Engineer: What is the target?

Analyst: It is nuclear transport factor 2 from the fungus Glarea lozoyensis, and the binder is an antibody Fv. The site spans a helical face near the target's N-terminus and a loop between two strands near its C-terminus. All structures and outcomes here are computed predictions, with no experimental check.

Engineer: Here are the sequences, numbered sequentially along each chain.

Target: MATHDYAELARQFTQAYYEFLNGDVYKLAGVYRDNSMLTFESDSFLGASSIVEHYNKQKVEGKVVVPATQDAQPSNDQGGVIVLVTGLIEIHTPDEVQSFKFSQVFQLLQDAQGFFVFNDVFKLVYG

Starting design: VH: QVQLVQSGGGVVQPGRSLKLSCLASGYTSDDYWMNWVKQRPGRGLEWIGRINPDNGEKHYNQDFKDRFTISRDKSKNTLYLQMNSLRPEDTAVYYCARSNGEGMSDWGQGTLVTVSS VL: DIQMTQSPSTLSASVGDRVTITCKASENIAIFLSWYQQKPGKAPKLLIYGIIFSHTGVPSRFSGSGSGTDFTLTISSLQPDDFATYYCGQNFGETFTFGQGTKVEVK

Predicted complex (target, then binder):
């Protein structure tokens, strides 16, 4: 409880998160709760089931979400952690690879089952 | 300081039932689960299941779900393990443990159950 | 169900040795791995949680590492008090699973 290893926690969490996102997306249900909220390109989704179903609908053959950078800091004085990830979404087709920049913010909180994503904000970055 | 004091063990014949108790004190208002863990003599730890004491939600190891029931008396701050149709392989020390997202940080002293004719 | 496999089952070591115990999960359990120490006749004690974080009061010679499915507990310089059995545990989802344990005994 007294440790402030938020940067390492965030690194370990994001590594697992994107592995699930690029693989068996239904495992992400374990990192959300009924009160978690996703804002994805201005559309809002509430609760683990809705969020995971949305990410499942976002899967496209050849699509890989590639995190590149990550920073973290405390989000409150109760052990919450805010994490900013930037990276690329790559879509591989036989003819080409399309690449899109994204940013994603997580607010991690802790309950009796462990750390979970309370807020998730995902946005493509243009320009 | 969280303290878990266990009781209710003993020697019992096969086929009978036994109810173990775990009295909790000194805990904070943080969310937590209460767990039961089995350890046969000379063997490793085996998780039986857990209960969320606030909403009563339960999770079980499938190997125990048919014969063992976890419950709580919220007014007495006491956790129970009801063990039915006991078998010789149920001879073990049984621990209660309090867990949060970090894991099982607080443990009772253990209760010995001996199933013998 | 997620299985946790520890190795070795038994390890002989001397005071001052660097001891390494491994734990492998049958599937990715994210950060939900903990390590426990148990001495004969005593309840287990939590050592490490979230793969790398020390529980309060745990000596700094104990450290955790790994990711996803492969995890390691390291004791940098074994002390007389460290002869015990060690268990990993996973808490991903609705179940909890212990490894089978690793006994660290006097060489």
């Amino acid at each position: 409880m007294a440790t402030h290893d938020y940067a390492e926690l965030a690194r370990q969490f994001t590594q697992a998160y994107y592995e699930f996102l690029n693989g068996d997306v239904y495992k992400l249900a374990g990192v959300y709760r009924d009160n978690s909220m996703l804002t994805f390109e201005s559309d809002s989704f509430l609760g683990a089931s809705s969020i995971v179903e949305h990410y499942n609908k976002q899967k496209v053959e050849g699509k890989v979400v590639v995190p590149a950078t990550q920073d973290a800091q405390p989000s409150n004085d109760q052990g919450g952690v805010i994490v900013l990830v930037t990276g690329l979404i790559e879509i591989h087709t036989p003819d080409e690879v399309q690449s899109f920049k994204f940013s994603q913010v997580f607010q991690l909180l802790q309950d009796a089952q462990g750390f979970f994503v309370f807020n998730d904000v995902f946005k493509l970055v243009y320009g | 300081q969280v303290q878990l004091v266990q009781s209710g063990g003993g020697v019992v014949q096969p086929g009978r039932s036994l109810k173990l108790s775990c009295l909790a004190s000194g805990y904070t208002s943080d969310d937590y689960w209460m767990n039961w863990v089995k350890q046969r003599p000379g063997r490793g730890l085996e998780w039986i299941g857990r209960i969320n004491p606030d909403n009563g939600e339960k999770h079980y190891n499938q190997d125990f779900k048919d014969r063992f029931t976890i419950s709580r008396d919220k007014s007495k701050n006491t956790l129970y393990l009801q063990m039915n149709s006991l078998r010789p392989e149920d001879t073990a020390v049984y621990y209660c443990a309090r867990s949060n997202g970090e894991g099982m940080s607080d443990w009772g002293q253990g209760t010995l159950v001996t199933v013998s004719s | 169900d997620i299985q946790m496999t520890q190795s070795p089952s038994t390890l002989s070591a001397s005071v001052g040795d660097r001891v390494t115990i491994t734990c492998k999960a049958s599937e990715n359990i994210a950060i939900f791995l903990s390590w426990y120490q148990q001495k004969p006749g005593k309840a287990p004690k939590l050592l490490i949680y979230g793969i790398i974080f020390s529980h309060t009061g745990v000596p700094s010679r104990f450290s955790g590492s790994g990711s996803g499915t492969d995890f390691t507990l390291t004791i940098s310089s074994l002390q007389p008090d460290d002869f015990a059995t060690y268990y990993c545990g996973q808490n991903f989802g609705e179940t909890f699973t212990f490894g089978q344990g690793t006994k660290v005994e006097v060489k």

How does this design sit on the site?

Analyst: VH holds the loop, with Asp31 against target Ala112, Trp33 against Ala112 and Gln113, and Gly101 making a backbone hydrogen bond to Ala112. VL covers the helices. Its Glu27 forms a salt bridge with target Lys27, Asn28 hydrogen-bonds to Glu19, and Ala30 and Phe92 rest on Phe20. VL Ile31, Ile52 and Phe53 line the stretch from target Asp5 to Gln12.

Engineer: What does VH G101L do in CDR-H3?

Analyst: Predicted affinity is much lower. Gly101 bonds backbone to backbone with target Ala112, whereas the leucine mutant has no reliable docked position. A bulky side chain probably cannot fit where the two main chains come so close. The starting design remains the working design.

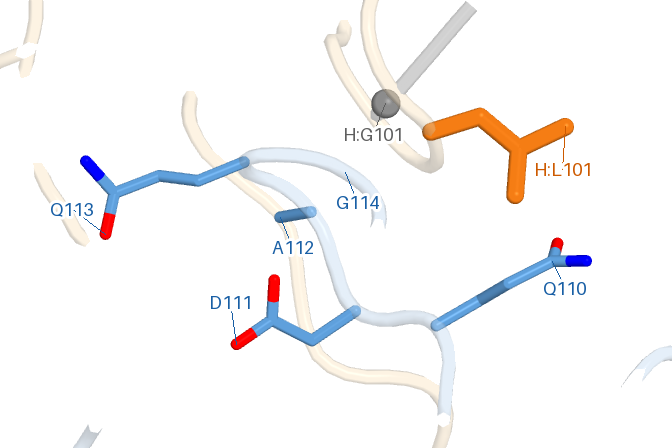
VH G101L beside target Gln110 to Gly114, with the old side chain gray, the new one orange and target residues blue. Only one of the repeated predictions is pictured each time, with dashes for its possible hydrogen bonds; the discussion ignores those that don't recur across predictions.

Engineer: And VL Y49N, in the framework?

Analyst: The modelled interaction gets far weaker, so Tyr49 stays. It has no consistent target contact, yet with asparagine the prediction cannot place the antibody with confidence. Direct contacts don't explain this, though the ring may support the neighboring binding loops.

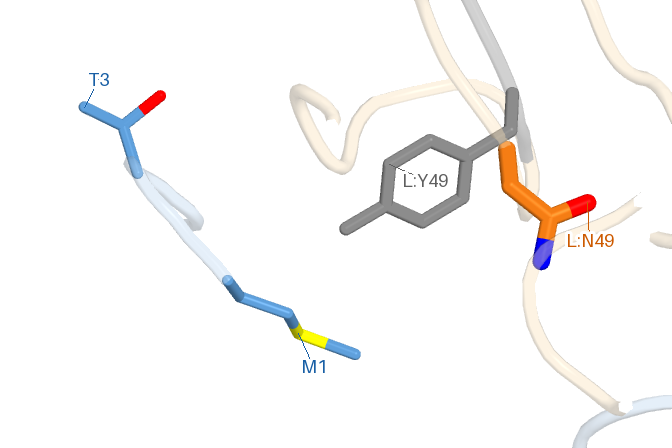
VL Y49N with target Met1 and Thr3.

Engineer: What about VL G93L in CDR-L3?

Analyst: That edit is predicted to be helpful. Gly93 has no stable contact, while leucine lies against target Gly30 and its backbone hydrogen-bonds to Gln113. A glycine on the target leaves room for a nonpolar side chain to approach, which may account for the gain. This mutant becomes the working design.

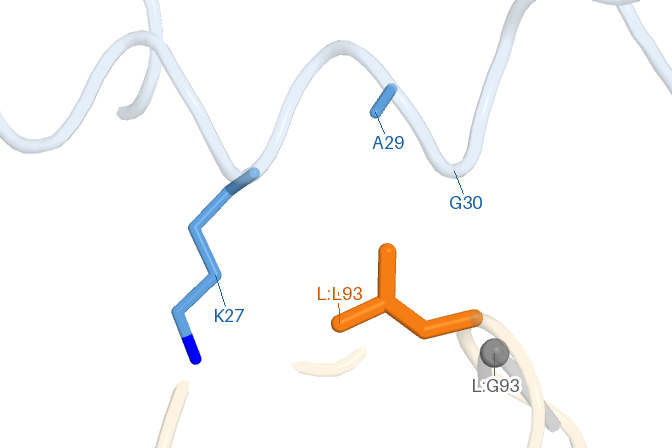
VL G93L with target Lys27, Ala29 and Gly30.

Engineer: How does VL Y49R fare?

Analyst: Predicted affinity drops sharply, and the edit is discarded. In the working design Tyr49 only grazes target Gln110, and arginine leaves the complex without a dependable pose. Both a short polar replacement and a long charged one do badly, which suggests a structural role for the tyrosine.

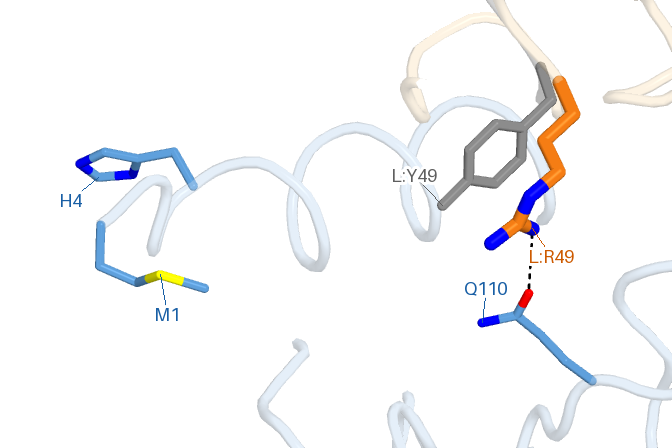
VL Y49R with target Met1, His4 and Gln110.

Engineer: What happens with VL L93H?

Analyst: It is predicted to be very harmful. Leu93 touches target Gly30 and makes a backbone bond to Gln113, but with histidine no clear binding arrangement emerges. Since even glycine is tolerated, the rigid, polar ring is probably a poor fit in its own right. Leucine stays.

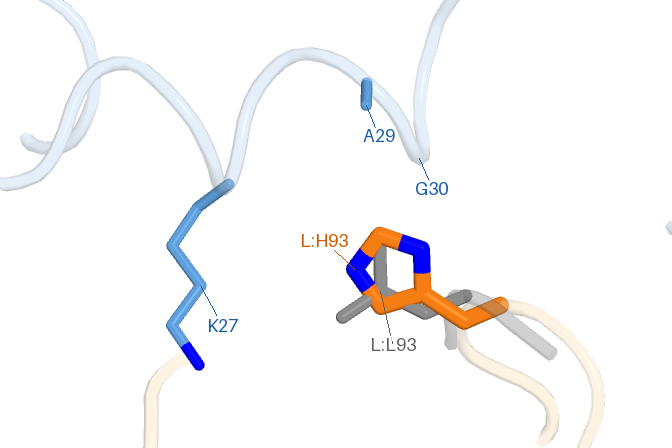
VL L93H with target Lys27, Ala29 and Gly30.

Engineer: What does VH G101A give?

Analyst: Predicted affinity is about the same. In the working design, Gly101's backbone bond goes to target Asp111. Alanine keeps it and adds contact with Gln110 and Asp111. Elsewhere, VL gains some contacts, including Phe53 with target Phe115, but loses Asn28's packing on Glu19 and Leu93's bond to Gln113. A methyl group seems to fit where leucine does not, but the edit is not adopted.

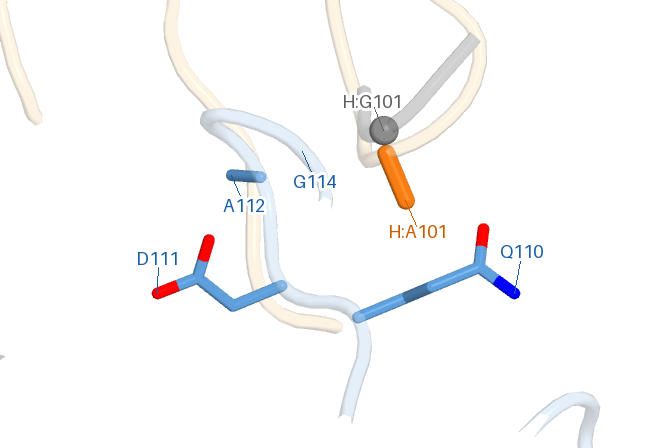
VH G101A with target Gln110, Asp111, Ala112 and Gly114.

Engineer: And VL A30W, in CDR-L1?

Analyst: The modelled interaction gets weaker. Alanine touches only target Phe20, while tryptophan also reaches Phe13, Ala16, Val31 and Phe115. However, VL Ile31 loses Gln12 and Phe115, and VL Leu93 loses its bond to Gln113. The large ring suits this hydrophobic patch chemically but seems to displace its neighbors, so Ala30 is kept.

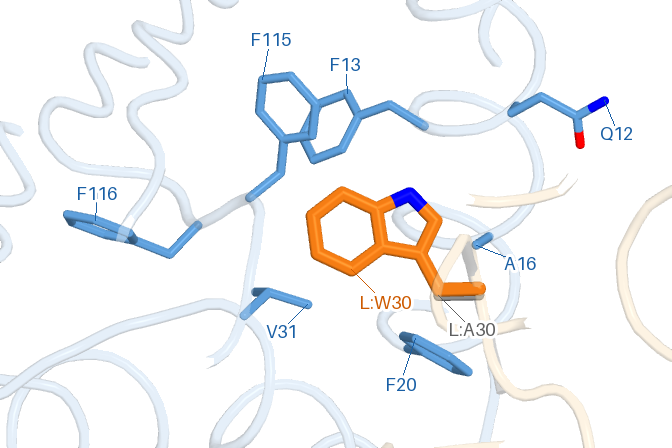
VL A30W with target Phe13, Ala16, Phe20, Val31 and Phe115.

Engineer: What about VL I52V/F92L?

Analyst: Together they are predicted to be harmful, and neither is kept. Valine in CDR-L2 still meets target Glu8. Leucine in CDR-L3 retains phenylalanine's contacts with Phe20 and Lys27 but misses Gly30. VL Glu27 and Asn28 gain contacts with Lys27, while VH Trp33 loses Gln113. The smaller side chains may fill the interface less well, but their effects cannot be separated.

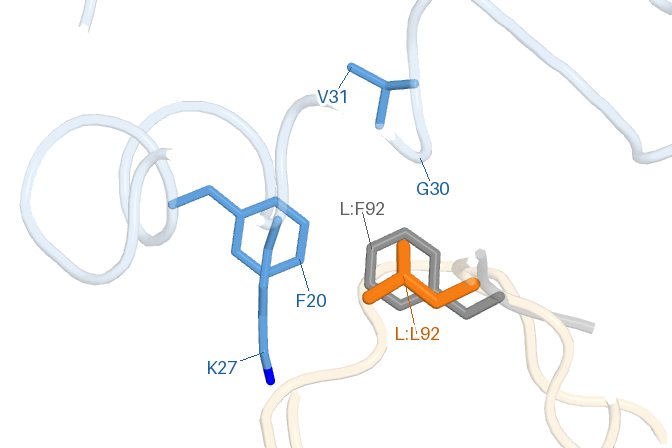
VL F92L with target Phe20, Lys27, Gly30 and Val31.

Engineer: How does VL F32Y do in CDR-L1?

Analyst: Predicted affinity is much higher. Phenylalanine rests against target Gly114, whereas tyrosine lies against Val31 and hydrogen-bonds to the backbone of Phe115. VL Leu93 trades its Gln113 bond for contact with Lys27. The added hydroxyl probably anchors the ring by satisfying an exposed main-chain group. This is now the working design.

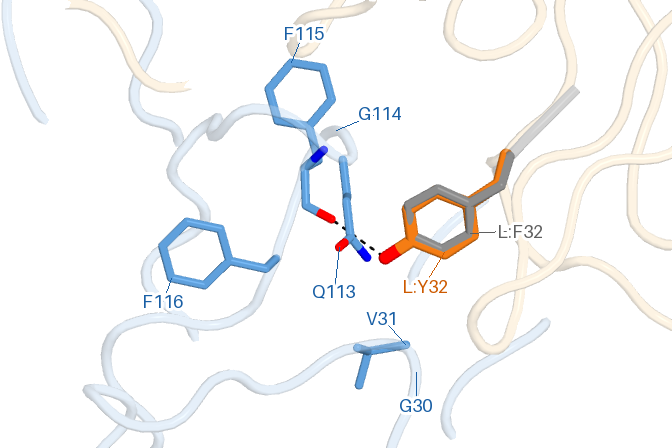
VL F32Y with target Val31, Gly114 and Phe115.

Engineer: What comes of VH E102Q in CDR-H3?

Analyst: The modelled interaction weakens. Glutamate has no persistent target contact here, and glutamine only brushes Gln110. VH Asp31 gains contact with target Ala112, while VL Leu93 loses Lys27. The negative charge may matter, although these contacts don't show why. Glu102 is retained.

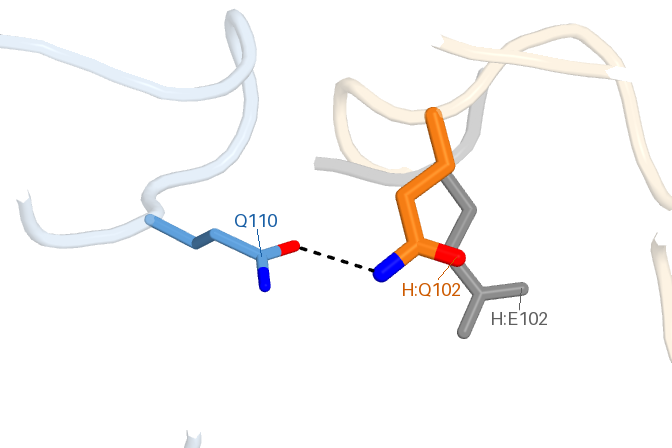
VH E102Q with target Gln110.

Engineer: And VH N100V/G101S?

Analyst: The pair is predicted to be helpful, and both edits enter the working design. Val100, like the asparagine, only skims target Asp111 and Ala112. The backbone bond from position 101 moves from Asp111 to Ala112. VH Asp31 gains contact with Ala112, and VH Glu102 now lies against Gly114 and hydrogen-bonds to the Phe115 backbone. CDR-H3 seems to sit better along the target loop, though neither edit can be credited alone.

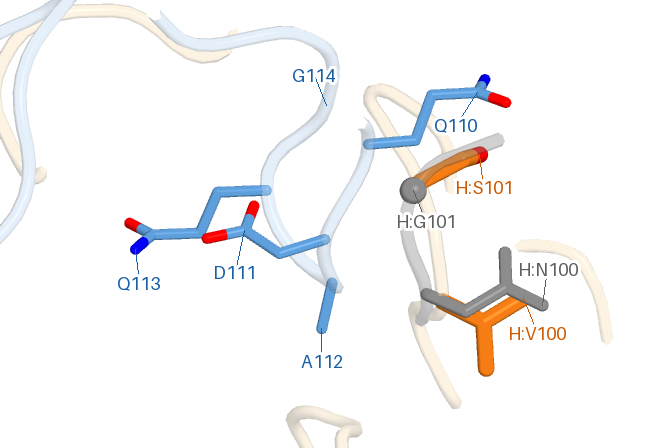
VH N100V/G101S with target Gln110 to Gly114.

Engineer: What does VH E102D do?

Analyst: It is predicted to be harmless, with no real gain, so glutamate stays. The shorter aspartate still touches target Gly114 but lacks the bond to Phe115. VH Ser101 loses its bond to Ala112, and VL Tyr32 gains contact with Gly114. Taken with the glutamine mutant, this suggests that charge matters more here than that particular hydrogen bond.

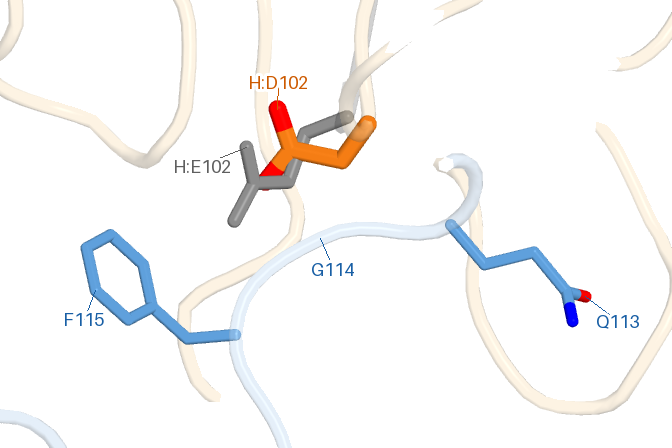
VH E102D with target Gln113, Gly114 and Phe115.

Engineer: What about VL Y32K?

Analyst: The modelled interaction becomes much weaker. Lysine keeps a hydrogen bond to the target's Phe115 backbone and adds one to that of Gln113, but it brings a positive charge close to target Arg33. Repulsion and the missing ring plausibly outweigh those bonds. Tyrosine stays.

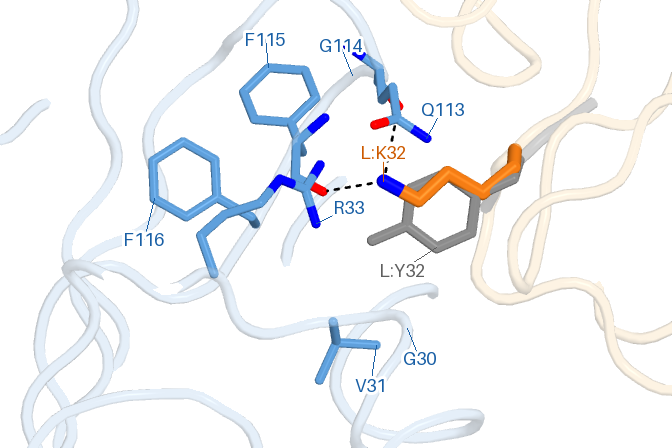
VL Y32K with target Arg33, Gln113 and Phe115.

Engineer: How about VH S101A with VL Y32F?

Analyst: Predicted affinity falls a long way, and both edits are dropped. Ala101 touches target Gln110 but lacks serine's backbone bond to Ala112. Phe32 lies against Gly114 and Phe115, with no hydroxyl for hydrogen bonding. VH Glu102 loses Gly114 and Phe115, and VL Leu93 shifts from Lys27 to Gly30. The earlier F32Y result implicates the hydroxyl, but the alanine may contribute too.

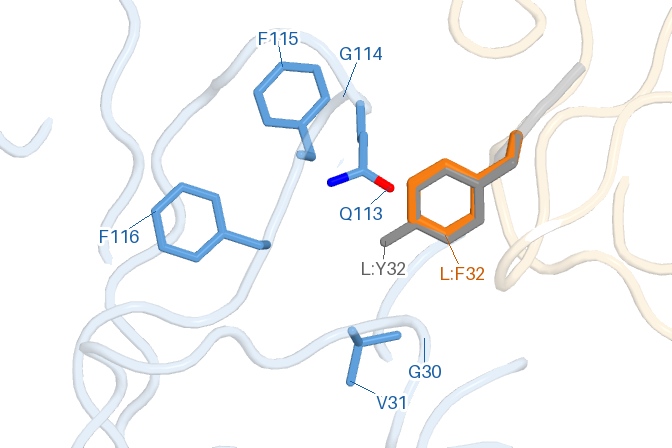
VL Y32F with target Val31, Gly114 and Phe115.

Engineer: And VL Y32V?

Analyst: That is predicted to be strongly harmful and is not kept. Tyrosine bonds to the backbone of target Phe115, while the valine mutant has no convincing bound pose. Short and nonpolar, valine can offer neither that bond nor, presumably, the ring's ability to fill the space.

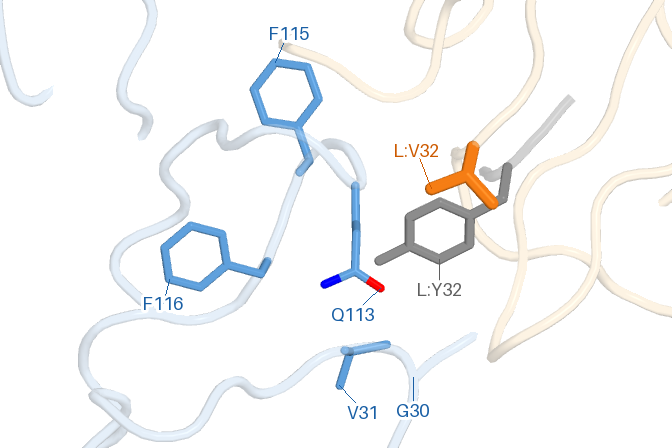
VL Y32V with target Val31, Gln113 and Phe115.

Engineer: What happens with VH V100L?

Analyst: Predicted affinity is lower, so valine remains. Both side chains make only marginal contact with target Asp111 and Ala112. With leucine, though, VH Ser101 moves from Ala112 to Gln110 and Asp111, and VH Glu102 loses Gly114 and Phe115. Position 100 appears to act indirectly, by shaping CDR-H3.

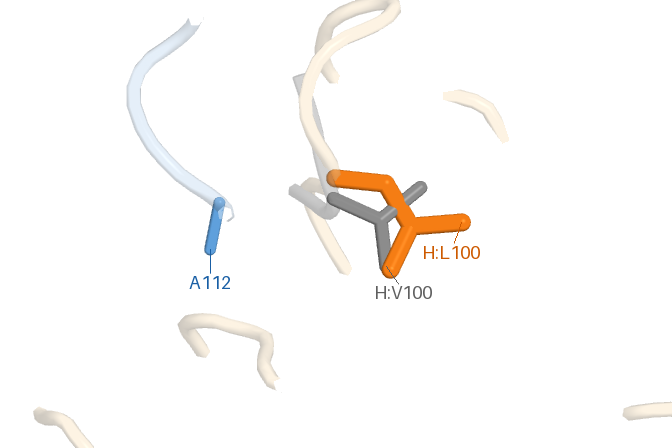
VH V100L with target Ala112.

Engineer: Which design comes out best overall?

Analyst: The one carrying VH N100V/G101S and VL F32Y/G93L. Its predicted affinity is much higher than the starting design's, and its interface is modelled with confidence.

Final design: VH: QVQLVQSGGGVVQPGRSLKLSCLASGYTSDDYWMNWVKQRPGRGLEWIGRINPDNGEKHYNQDFKDRFTISRDKSKNTLYLQMNSLRPEDTAVYYCARSVSEGMSDWGQGTLVTVSS VL: DIQMTQSPSTLSASVGDRVTITCKASENIAIYLSWYQQKPGKAPKLLIYGIIFSHTGVPSRFSGSGSGTDFTLTISSLQPDDFATYYCGQNFLETFTFGQGTKVEVK

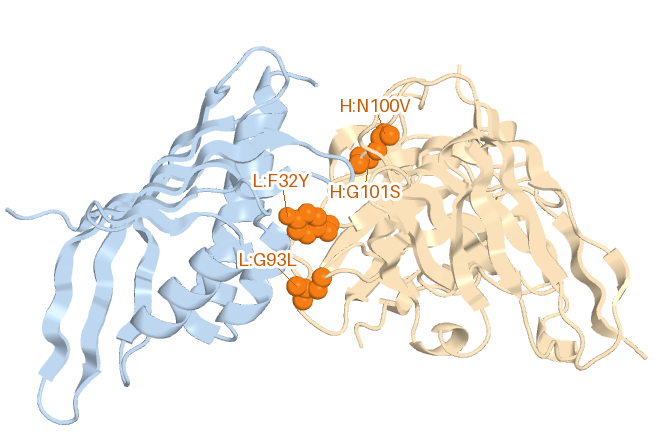
The whole final complex, with the target pale blue, the binder pale orange and side chains that differ from the start as orange spheres.

Engineer: So what does this target want from a binder?

Analyst: The predictions favor hydrogen bonds to the main chain from target Ala112 to Phe115, alongside well-fitted nonpolar contacts on the helices. The clearest preference is tyrosine at VL 32, bonding to Phe115. In VH, they favor valine at 100 paired with a small serine at 101, and an acidic residue at 102, while Asp31 and Trp33 hold target Ala112.

On the helices, they favor a small VL Ala30 against target Phe20, with VL Phe92 and Leu93 around target Lys27. VL Ile31, Ile52 and Phe53 supply nonpolar surface along the N-terminal helix, and VL Glu27 and Asn28 are polar partners for target Lys27 and Glu19, though most of these are never varied alone.

The predictions argue against leucine at VH 100 or 101, tryptophan at VL 30, histidine at VL 93, and a short or positively charged side chain at VL 32. They also favor leaving VL Tyr49 in place, even though it hardly meets the target.